Engineer: The target is a DUF1844 domain-containing protein from Armatimonadota: MDKAAGEPKEPIDVHLLAAVMAEQLAGIAWCKLGLQPDPVTGKIEKDLDQAKTAIDLVAYLATVVDPKLDEDDRRRMNGLVRDLRLNYVEKRKEAGDGS

The starting binder is a nanobody, numbered sequentially along its chain: QVQLVESGGGLVQAGGSLRLSCTASGRTDSPNVFAWFRQAPGKEREFLATVTWGLGLTYYMDSVKGRFTISRDKGKNTVYLQMDSLKPEDTAVYYCTAIRLGIGSESYWGQGTQVTVSS

A model of the two together, with the target as the first chain:
Amino acid sequence: MDKAAGEPKEPIDVHLLAAVMAEQLAGIAWCKLGLQPDPVTGKIEKDLDQAKTAIDLVAYLATVVDPKLDEDDRRRMNGLVRDLRLNYVEKRKEAGDGS
Amino acid sequence: QVQLVESGGGLVQAGGSLRLSCTASGRTDSPNVFAWFRQAPGKEREFLATVTWGLGLTYYMDSVKGRFTISRDKGKNTVYLQMDSLKPEDTAVYYCTAIRLGIGSESYWGQGTQVTVSS
């Protein structure tokens, strides 16, 4: 429930919520790629299966928000998805090589 | 609890520019969207623009698109509204809001900063 009288008259926008969810999942994807500390444990640990799940969700949410994005925002979102995917491939290759 | 402090308002000639700032303190890890609203005397509060905290994705109402730019600086916990090509019709109190979208959505409002555009 909103706290203040005179709150905004706009209802919750599903596309805005999807954008927020994509940002949160991208943050977790970086953690599962071993590139950022886990927010709960503080440790840097890979879990590439979870990374892939998070990245796939970010990519799907990106398609949901795309109609609302201007060209600069679209480039930023597309770049994020691309960077996550490239890092996933690199980390998966490292794990397969026994690194 | 998030506290918001707006600044940068003032008197400006038509055609001029101002940059508003909104600095967040307290539980600044909770909000995920920031927005600017304005309220002119005798009118309802008007939504202007939003920015997502993570990626900085933006959305603008048609009335300000092309003239106003919302942005954020995560390092300073600050959101900006750059206002260019100001018109007397932009005269209003401008409010910053911080919003946590999700389970138990919450919103927080600043005190407002006056912008007056003289013809």

Analyst: Every structure and binding outcome here is computed from models of the complex, not measured.

Engineer: In the binder's CDR2, Thr52 hydrogen-bonds to target Glu23. Leu55 bonds to it through the backbone and rests against target Glu23, Met77 and Leu80. Say whether Thr52Pro with Leu55Ile raises binding.

Analyst: It doesn't; predicted binding falls, so the starting nanobody remains the working design. The model cannot place this mutant reliably. Proline has no hydroxyl to offer Glu23 and may distort the loop, though isoleucine could also contribute.

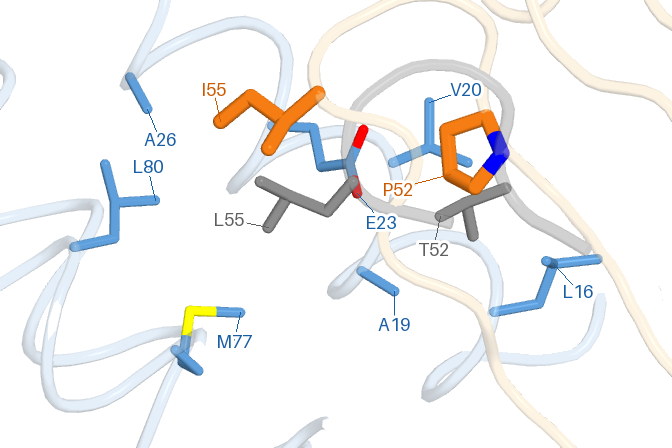
Binder substitutions Leu55Ile and Thr52Pro near target Glu23, Met77 and Leu80, with old side chains gray, new ones orange and target residues blue. Here and below, any dashes link polar atoms that lie close in one sampled model; only those that persist from model to model count as bonds in the text.

Engineer: Binder Gly56 grazes target Glu23, Asp73 and Arg76, while Ser105 in CDR3 has no lasting contact. Judge Gly56Val with Ser105Leu: does binding drop?

Analyst: Yes, it is predicted to drop. No dependable complex emerges. Perhaps the CDR2 turn favors glycine's flexibility.

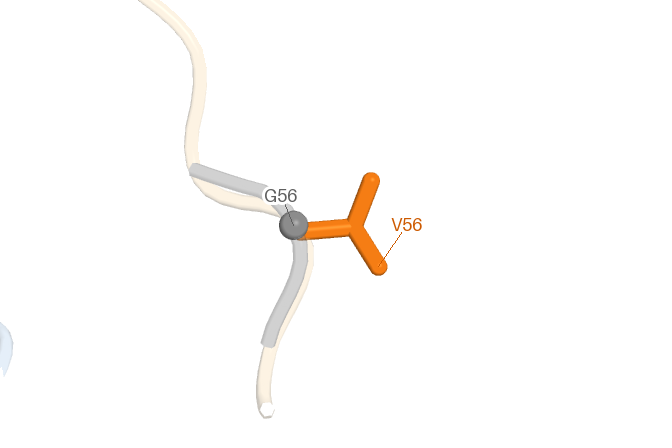
Binder substitution Gly56Val, with no target residue near enough to be drawn.

Engineer: Binder Leu57 lies against target Leu69 and Asp73, and Gly102 in CDR3 holds no contact. I only have budget for mutants that improve binding. Does Leu57Val with Gly102Leu qualify?

Analyst: It doesn't; modelled binding goes down. The docking is uncertain, but shorter valine might fall short of Leu69, or losing glycine might strain CDR3.

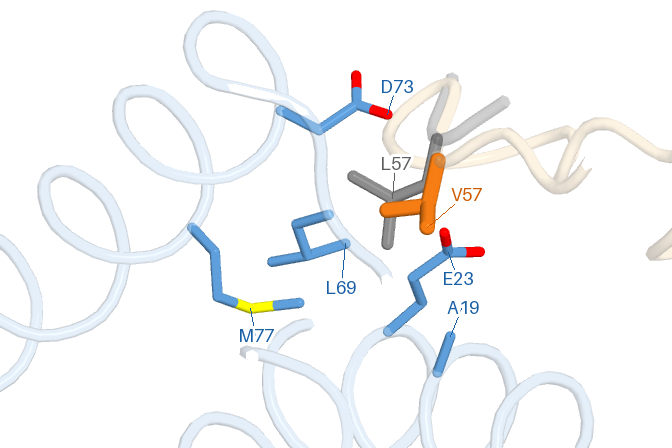
Binder substitution Leu57Val near target Leu69, Asp73 and Met77.

Engineer: Consider Thr52Ser, Leu57Phe and Ser107Glu. Binder Thr52 bonds to target Glu23, Leu57 touches target Leu69 and Asp73, and Ser107 skims target Lys3 and Glu7. Is this mutant predicted to be the better binder?

Analyst: No, predicted worse, with no trustworthy placement. Serine keeps a hydroxyl, so simple loss of a bonding group is no explanation, and the three effects cannot be separated.

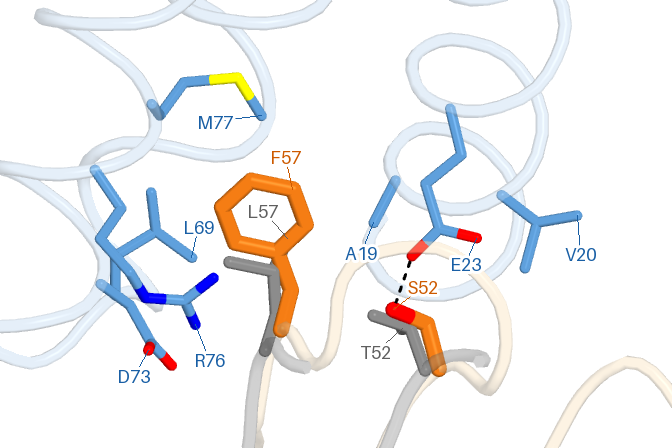
Binder substitutions Leu57Phe and Thr52Ser near target Glu23, Leu69 and Asp73.

Engineer: Binder Asn32 in CDR1 touches target Val20, Gly54's backbone bonds to target Glu23, and Ser105 is free. With Asn32Leu, Gly54Leu and Ser105Leu, would you call the result stronger or weaker?

Analyst: Weaker, by prediction. The binder finds no clear position. A side chain at 54 may disturb the turn that meets Glu23.

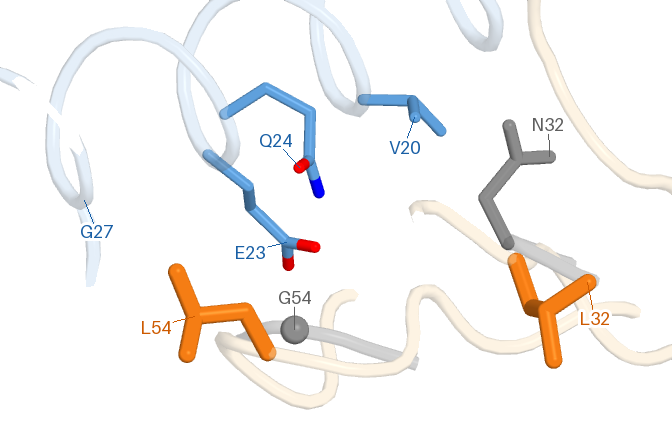
Binder substitutions Asn32Leu and Gly54Leu near target Val20, Glu23 and Gln24.

Engineer: Binder Leu57 touches target Leu69 and Asp73, while nearby Tyr59 has no stable contact. Statement: Leu57Phe with Tyr59Phe would impair recognition. True?

Analyst: Not true; predicted recognition improves greatly, and this becomes the working design. Phe57 keeps those contacts and adds target Arg76 and Met77. Phe59 settles among target Leu16, Ala19, Val65, Lys68 and Leu69. Binder Thr50 gains target Leu16 and framework Phe37 gains target Glu10, although Leu55 leaves target Met77 and Leu80.

Without a hydroxyl to bury, ring 59 probably suits that largely hydrophobic patch better. Leu57Phe also appeared in a rejected mutant, so the credit belongs to the pair.

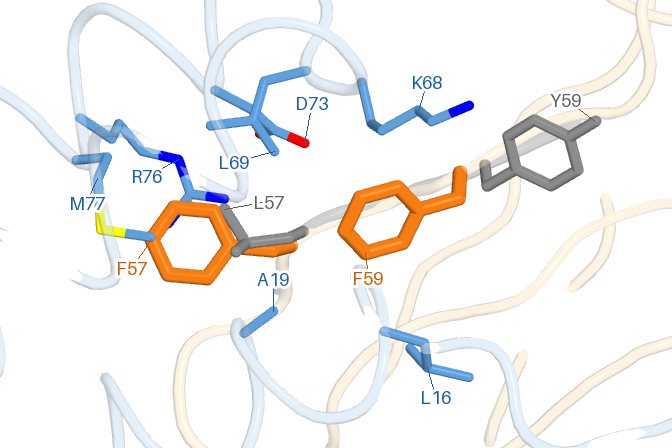
Binder substitutions Leu57Phe and Tyr59Phe near target Leu16, Ala19, Leu69 and Met77.

Engineer: Binder Leu55 now touches target Glu23, with backbone bonds to it and target Arg76. Thr58 bonds to target Asp73 through both backbone and side chain. Say whether Leu55Tyr with Thr58Gln raises binding.

Analyst: It doesn't; computed binding is lower. Tyr55 keeps the old contacts and reaches target Leu80, but Gln58 retains only the backbone bond. Losing the side-chain bond to Asp73 may outweigh the added packing.

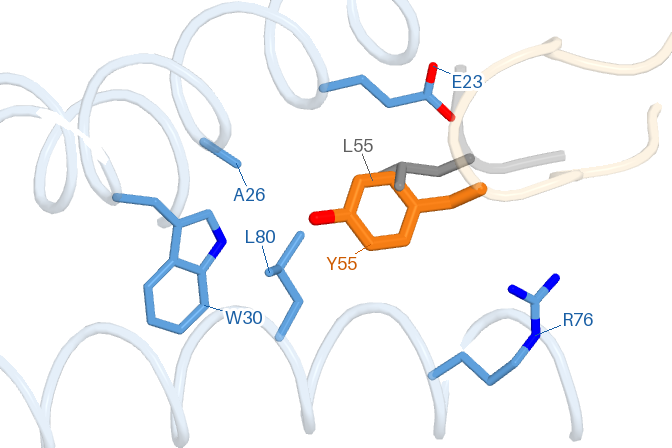
Binder substitution Leu55Tyr near target Glu23, Arg76 and Leu80.

Engineer: Binder Gly54 and Leu55 hold target Glu23 through their backbones, and Phe59 fills the patch around target Leu16 and Val65. Judge Gly54Asp, Leu55Tyr and Phe59Leu together: does binding drop?

Analyst: Yes, the prediction drops sharply, leaving no credible arrangement. Aspartate would put negative charge beside Glu23, and leucine may underfill the patch.

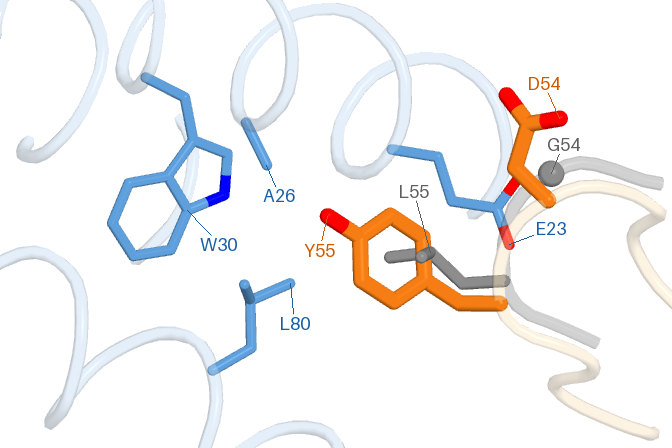
Binder substitutions Leu55Tyr and Gly54Asp near target Glu23, Trp30 and Leu80.

Engineer: Gly54Ala and Phe59Lys replace that same backbone partner of target Glu23 and the ring beside target Leu16. Does this mutant earn a place in a budget reserved for improvements?

Analyst: It doesn't; expected binding goes far down, and the complex is unresolved. Lysine would bring charge into a mostly nonpolar site next to target Lys68, a plausible cost. Even alanine may also hinder the turn.

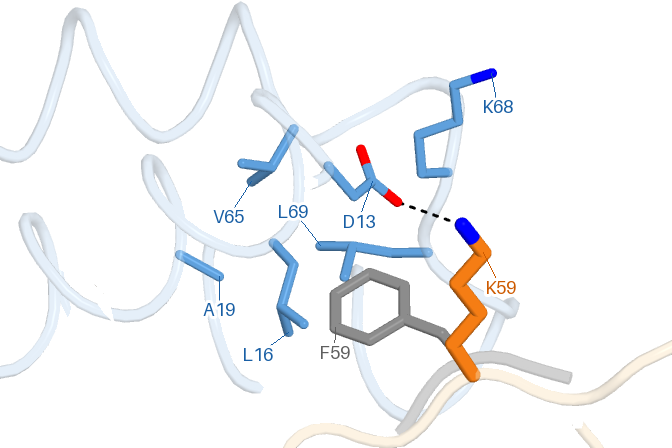
Binder substitution Phe59Lys near target Leu16, Val65, Lys68 and Leu69.

Engineer: Take Gly54Asn with Leu55Lys, where both old backbones bond to target Glu23, and Leu55's also to target Arg76. Is this predicted to be the better binder?

Analyst: No, predicted much worse. Lys55 preserves leucine's contacts but forms no salt bridge. Asn54 touches Glu23 without the backbone bond, supporting the idea that glycine shapes this turn, though lysine may share the cost.

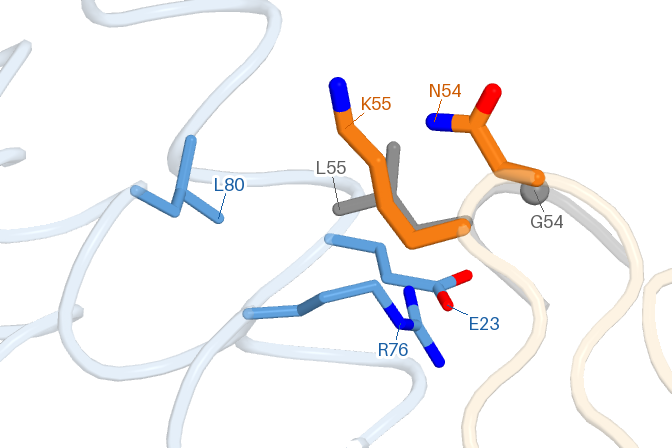
Binder substitutions Leu55Lys and Gly54Asn near target Glu23, Arg76 and Leu80.

Engineer: Binder Thr50 touches target Leu16, and Thr58 hydrogen-bonds to target Asp73. Would Thr50Tyr with Thr58Glu make a stronger or weaker binder?

Analyst: Much weaker in the model. Tyr50 still meets Leu16. Glu58 keeps the backbone bond, loses the side-chain bond, and sits close to target Asp70 and Asp73. Repulsion among these acids is a likely cause.

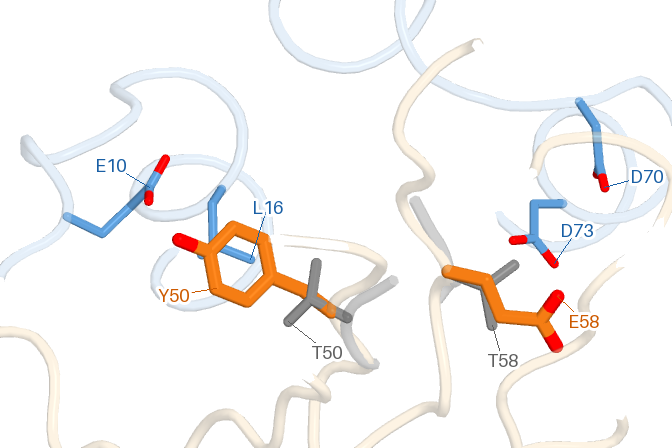
Binder substitutions Thr58Glu and Thr50Tyr near target Leu16, Asp70 and Asp73.

Engineer: Binder Thr52 and Gly54 both bond to target Glu23, and Ser105 brushes target Ile12. Statement: Thr52His, Gly54Asn and Ser105Leu would impair recognition. True?

Analyst: True, predicted recognition is severely impaired. No binding mode is convincing. Histidine's bulk and the loss of glycine could both disrupt the hold on Glu23.

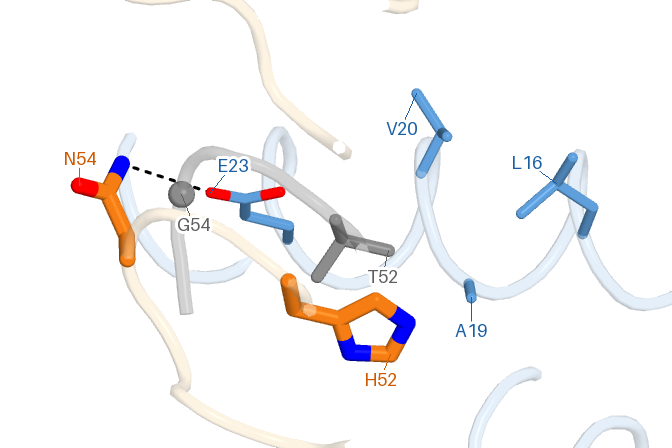
Binder substitutions Thr52His and Gly54Asn near target Ala19, Val20 and Glu23.

Engineer: Binder Thr52 and Leu55 bond to target Glu23, which Trp53 only just reaches. Say whether Thr52Glu, Trp53Asn and Leu55Ile raise binding.

Analyst: They don't; predicted binding falls steeply, with no reliable geometry to inspect. Glu52 would replace a hydrogen-bond donor with an acid facing another acid, which may account for part of it.

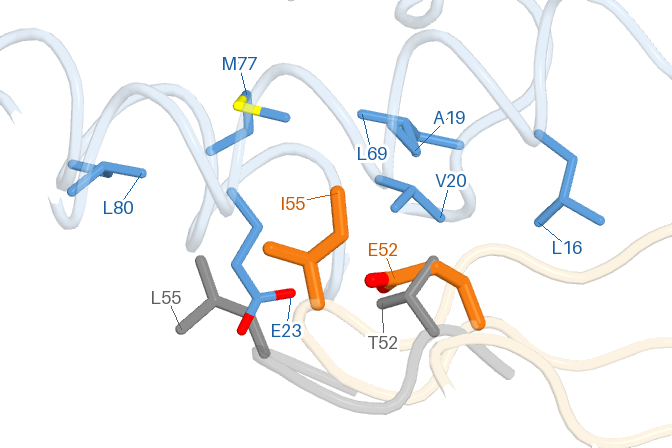
Binder substitutions Leu55Ile and Thr52Glu near target Val20, Glu23 and Met77.

Engineer: Binder Gly56's backbone bonds to target Arg76, and Thr58 holds target Asp73. Judge Gly56Phe with Thr58Ser: does binding drop?

Analyst: Yes, modelled binding drops. Both backbone bonds survive, but Phe56 adds no packing and Ser58 loses the side-chain bond despite its hydroxyl. Threonine's methyl may help aim that group at Asp73.

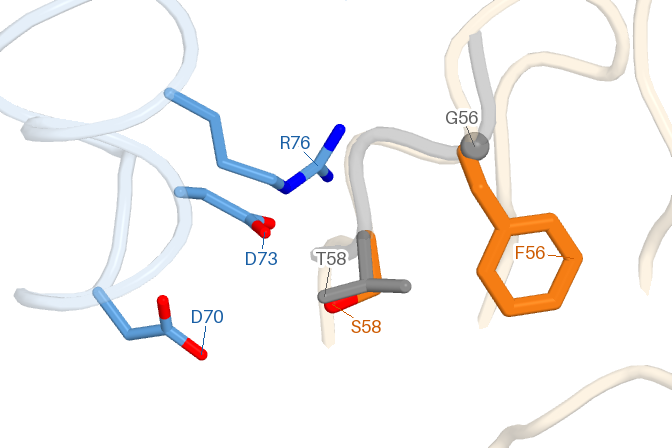
Binder substitutions Thr58Ser and Gly56Phe near target Asp70, Asp73 and Arg76.

Engineer: Binder Thr50 meets target Leu16, while Gly54 and Leu55 bond to target Glu23. If I fund only improvements, do Thr50Ile, Gly54Asn and Leu55Arg together qualify?

Analyst: They don't; computed binding goes far down, and the binder's position is unclear. Arginine near Glu23 sounds complementary, but any benefit may be swamped by altering Gly54 or Thr50.

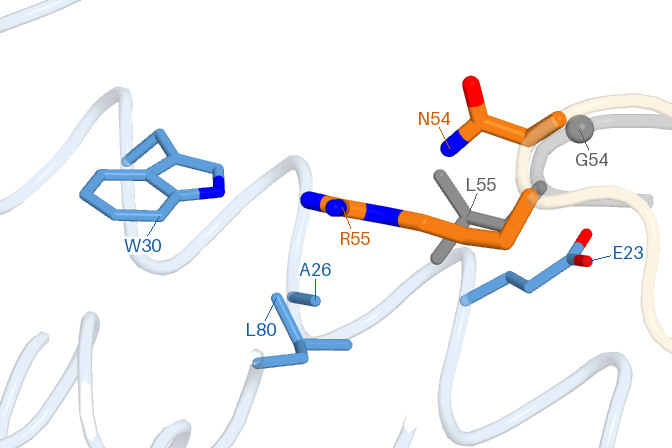
Binder substitutions Leu55Arg and Gly54Asn near target Glu23, Trp30 and Leu80.

Engineer: Binder Thr58 hydrogen-bonds to target Asp73, and Ile99 in CDR3 has no regular partner. Is Thr58Arg with Ile99Arg predicted to be the better binder?

Analyst: Yes, predicted better, and both join the working design. Arg58 keeps the backbone bond and forms salt bridges with target Asp70 and Asp73, despite the like charge of nearby target Arg76. Arg99 bonds to the backbone of target Glu10. Charge pairing at 58 fits the earlier result with glutamate, but either arginine could drive the gain.

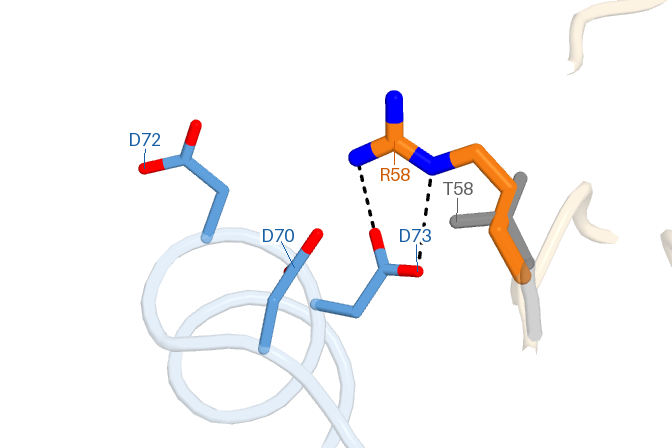
Binder substitution Thr58Arg near target Asp70, Asp72 and Asp73.

Engineer: In the binder's CDR1, Asn32 touches target Val20, while Pro31 and Phe34 make no lasting contact. Would Pro31Ile, Asn32Gln and Phe34Met make it stronger or weaker?

Analyst: Stronger, by prediction, so all three enter the working design. Gln32 still touches Val20, and Ile31 and Met34 gain no steady partner. The contacts don't explain the gain; a change in loop shape is one possibility.

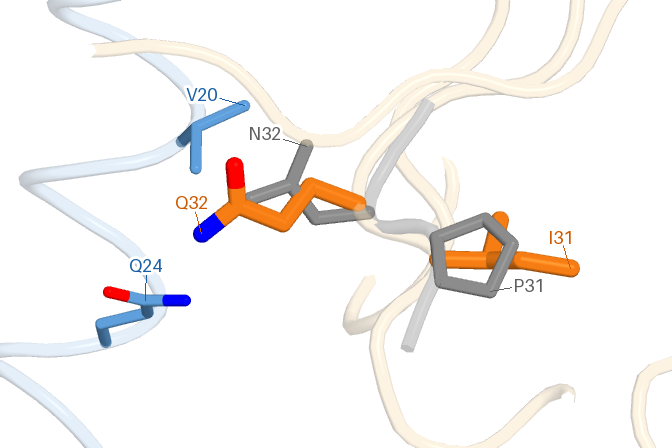
Binder substitutions Asn32Gln and Pro31Ile near target Val20 and Gln24.

Engineer: Binder Gln32 touches target Val20, Leu55 holds target Glu23 and Arg76, and Phe57 covers target Leu69, Asp73, Arg76 and Met77. Statement: Gln32Met, Leu55His and Phe57Leu would impair recognition. True?

Analyst: True, recognition is predicted to suffer greatly. Met32 keeps Val20 and His55 adds target Leu80, but Leu57 retains only Asp73, and binder Arg99 loses its bond to target Glu10. The lost ring coverage is a likely contributor.

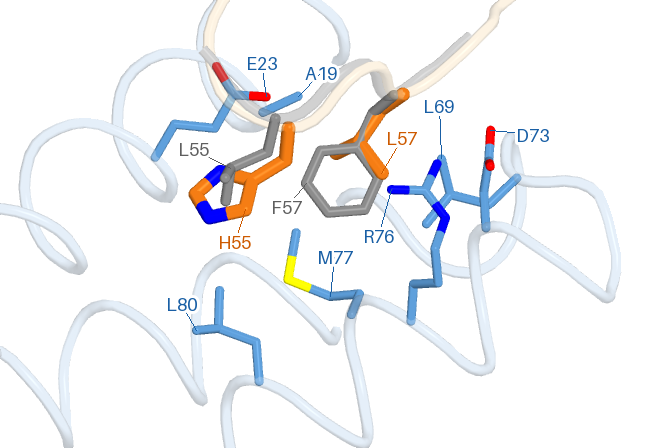
Binder substitutions Phe57Leu and Leu55His near target Glu23, Leu69, Asp73 and Leu80.

Engineer: Binder Thr50 touches target Leu16, Gly56's backbone bonds to target Arg76, and Phe57 spans target Leu69 and Met77. Say whether Thr50Phe, Gly56Leu and Phe57Tyr raise binding.

Analyst: They don't; predicted binding is far lower, and the binder shifts. Phe50 keeps Leu16, but Leu56 trades Arg76 for target Glu23, Met77 and Leu80. Tyr57 moves into the patch that binder Phe59 occupied, and Phe59 loses Leu16. The added bulk probably pushes CDR2 out of register.

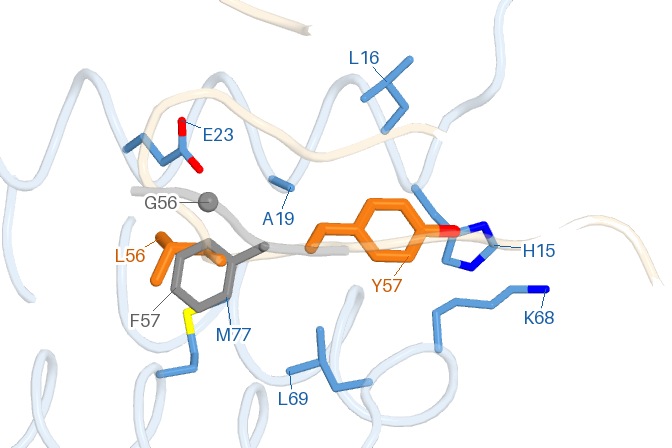
Binder substitutions Phe57Tyr and Gly56Leu near target Leu16, Glu23, Leu69 and Met77.

Engineer: Which design comes out best overall?

Analyst: The one carrying Pro31Ile, Asn32Gln, Phe34Met, Leu57Phe, Thr58Arg, Tyr59Phe and Ile99Arg, predicted to bind far better than the start, with a confidently modelled interface: QVQLVESGGGLVQAGGSLRLSCTASGRTDSIQVMAWFRQAPGKEREFLATVTWGLGFRFYMDSVKGRFTISRDKGKNTVYLQMDSLKPEDTAVYYCTARRLGIGSESYWGQGTQVTVSS

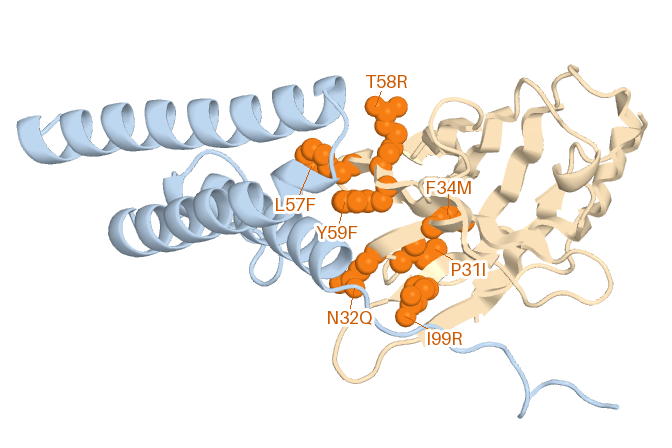
The final complex, with the target pale blue, the binder pale orange and side chains that differ from the start as orange spheres.

Engineer: What does this target want from a binder?

Analyst: The predictions favor an interface centered on CDR2. Binder Phe57 and Phe59 supply nonpolar rings for the helical surface around target Leu16, Ala19, Val65, Leu69 and Met77. Arg58 supplies positive charge for target Asp70 and Asp73. Thr52's hydroxyl and the backbone of Gly54, Leu55 and Gly56 secure target Glu23 and Arg76.

Around that core, binder Val33, Thr50 and Leu101 cover target Leu16, Gln32 meets target Val20, and Arg99 and framework residues hold the target loop at Pro8 and Glu10.

The predictions disfavor acids facing Glu23 or Asp73, smaller or charged replacements for the rings, extra bulk at 50, and changes to Thr52, Gly54, Leu55 or Gly56. Every mutant combines substitutions, so these preferences for single positions remain inferences.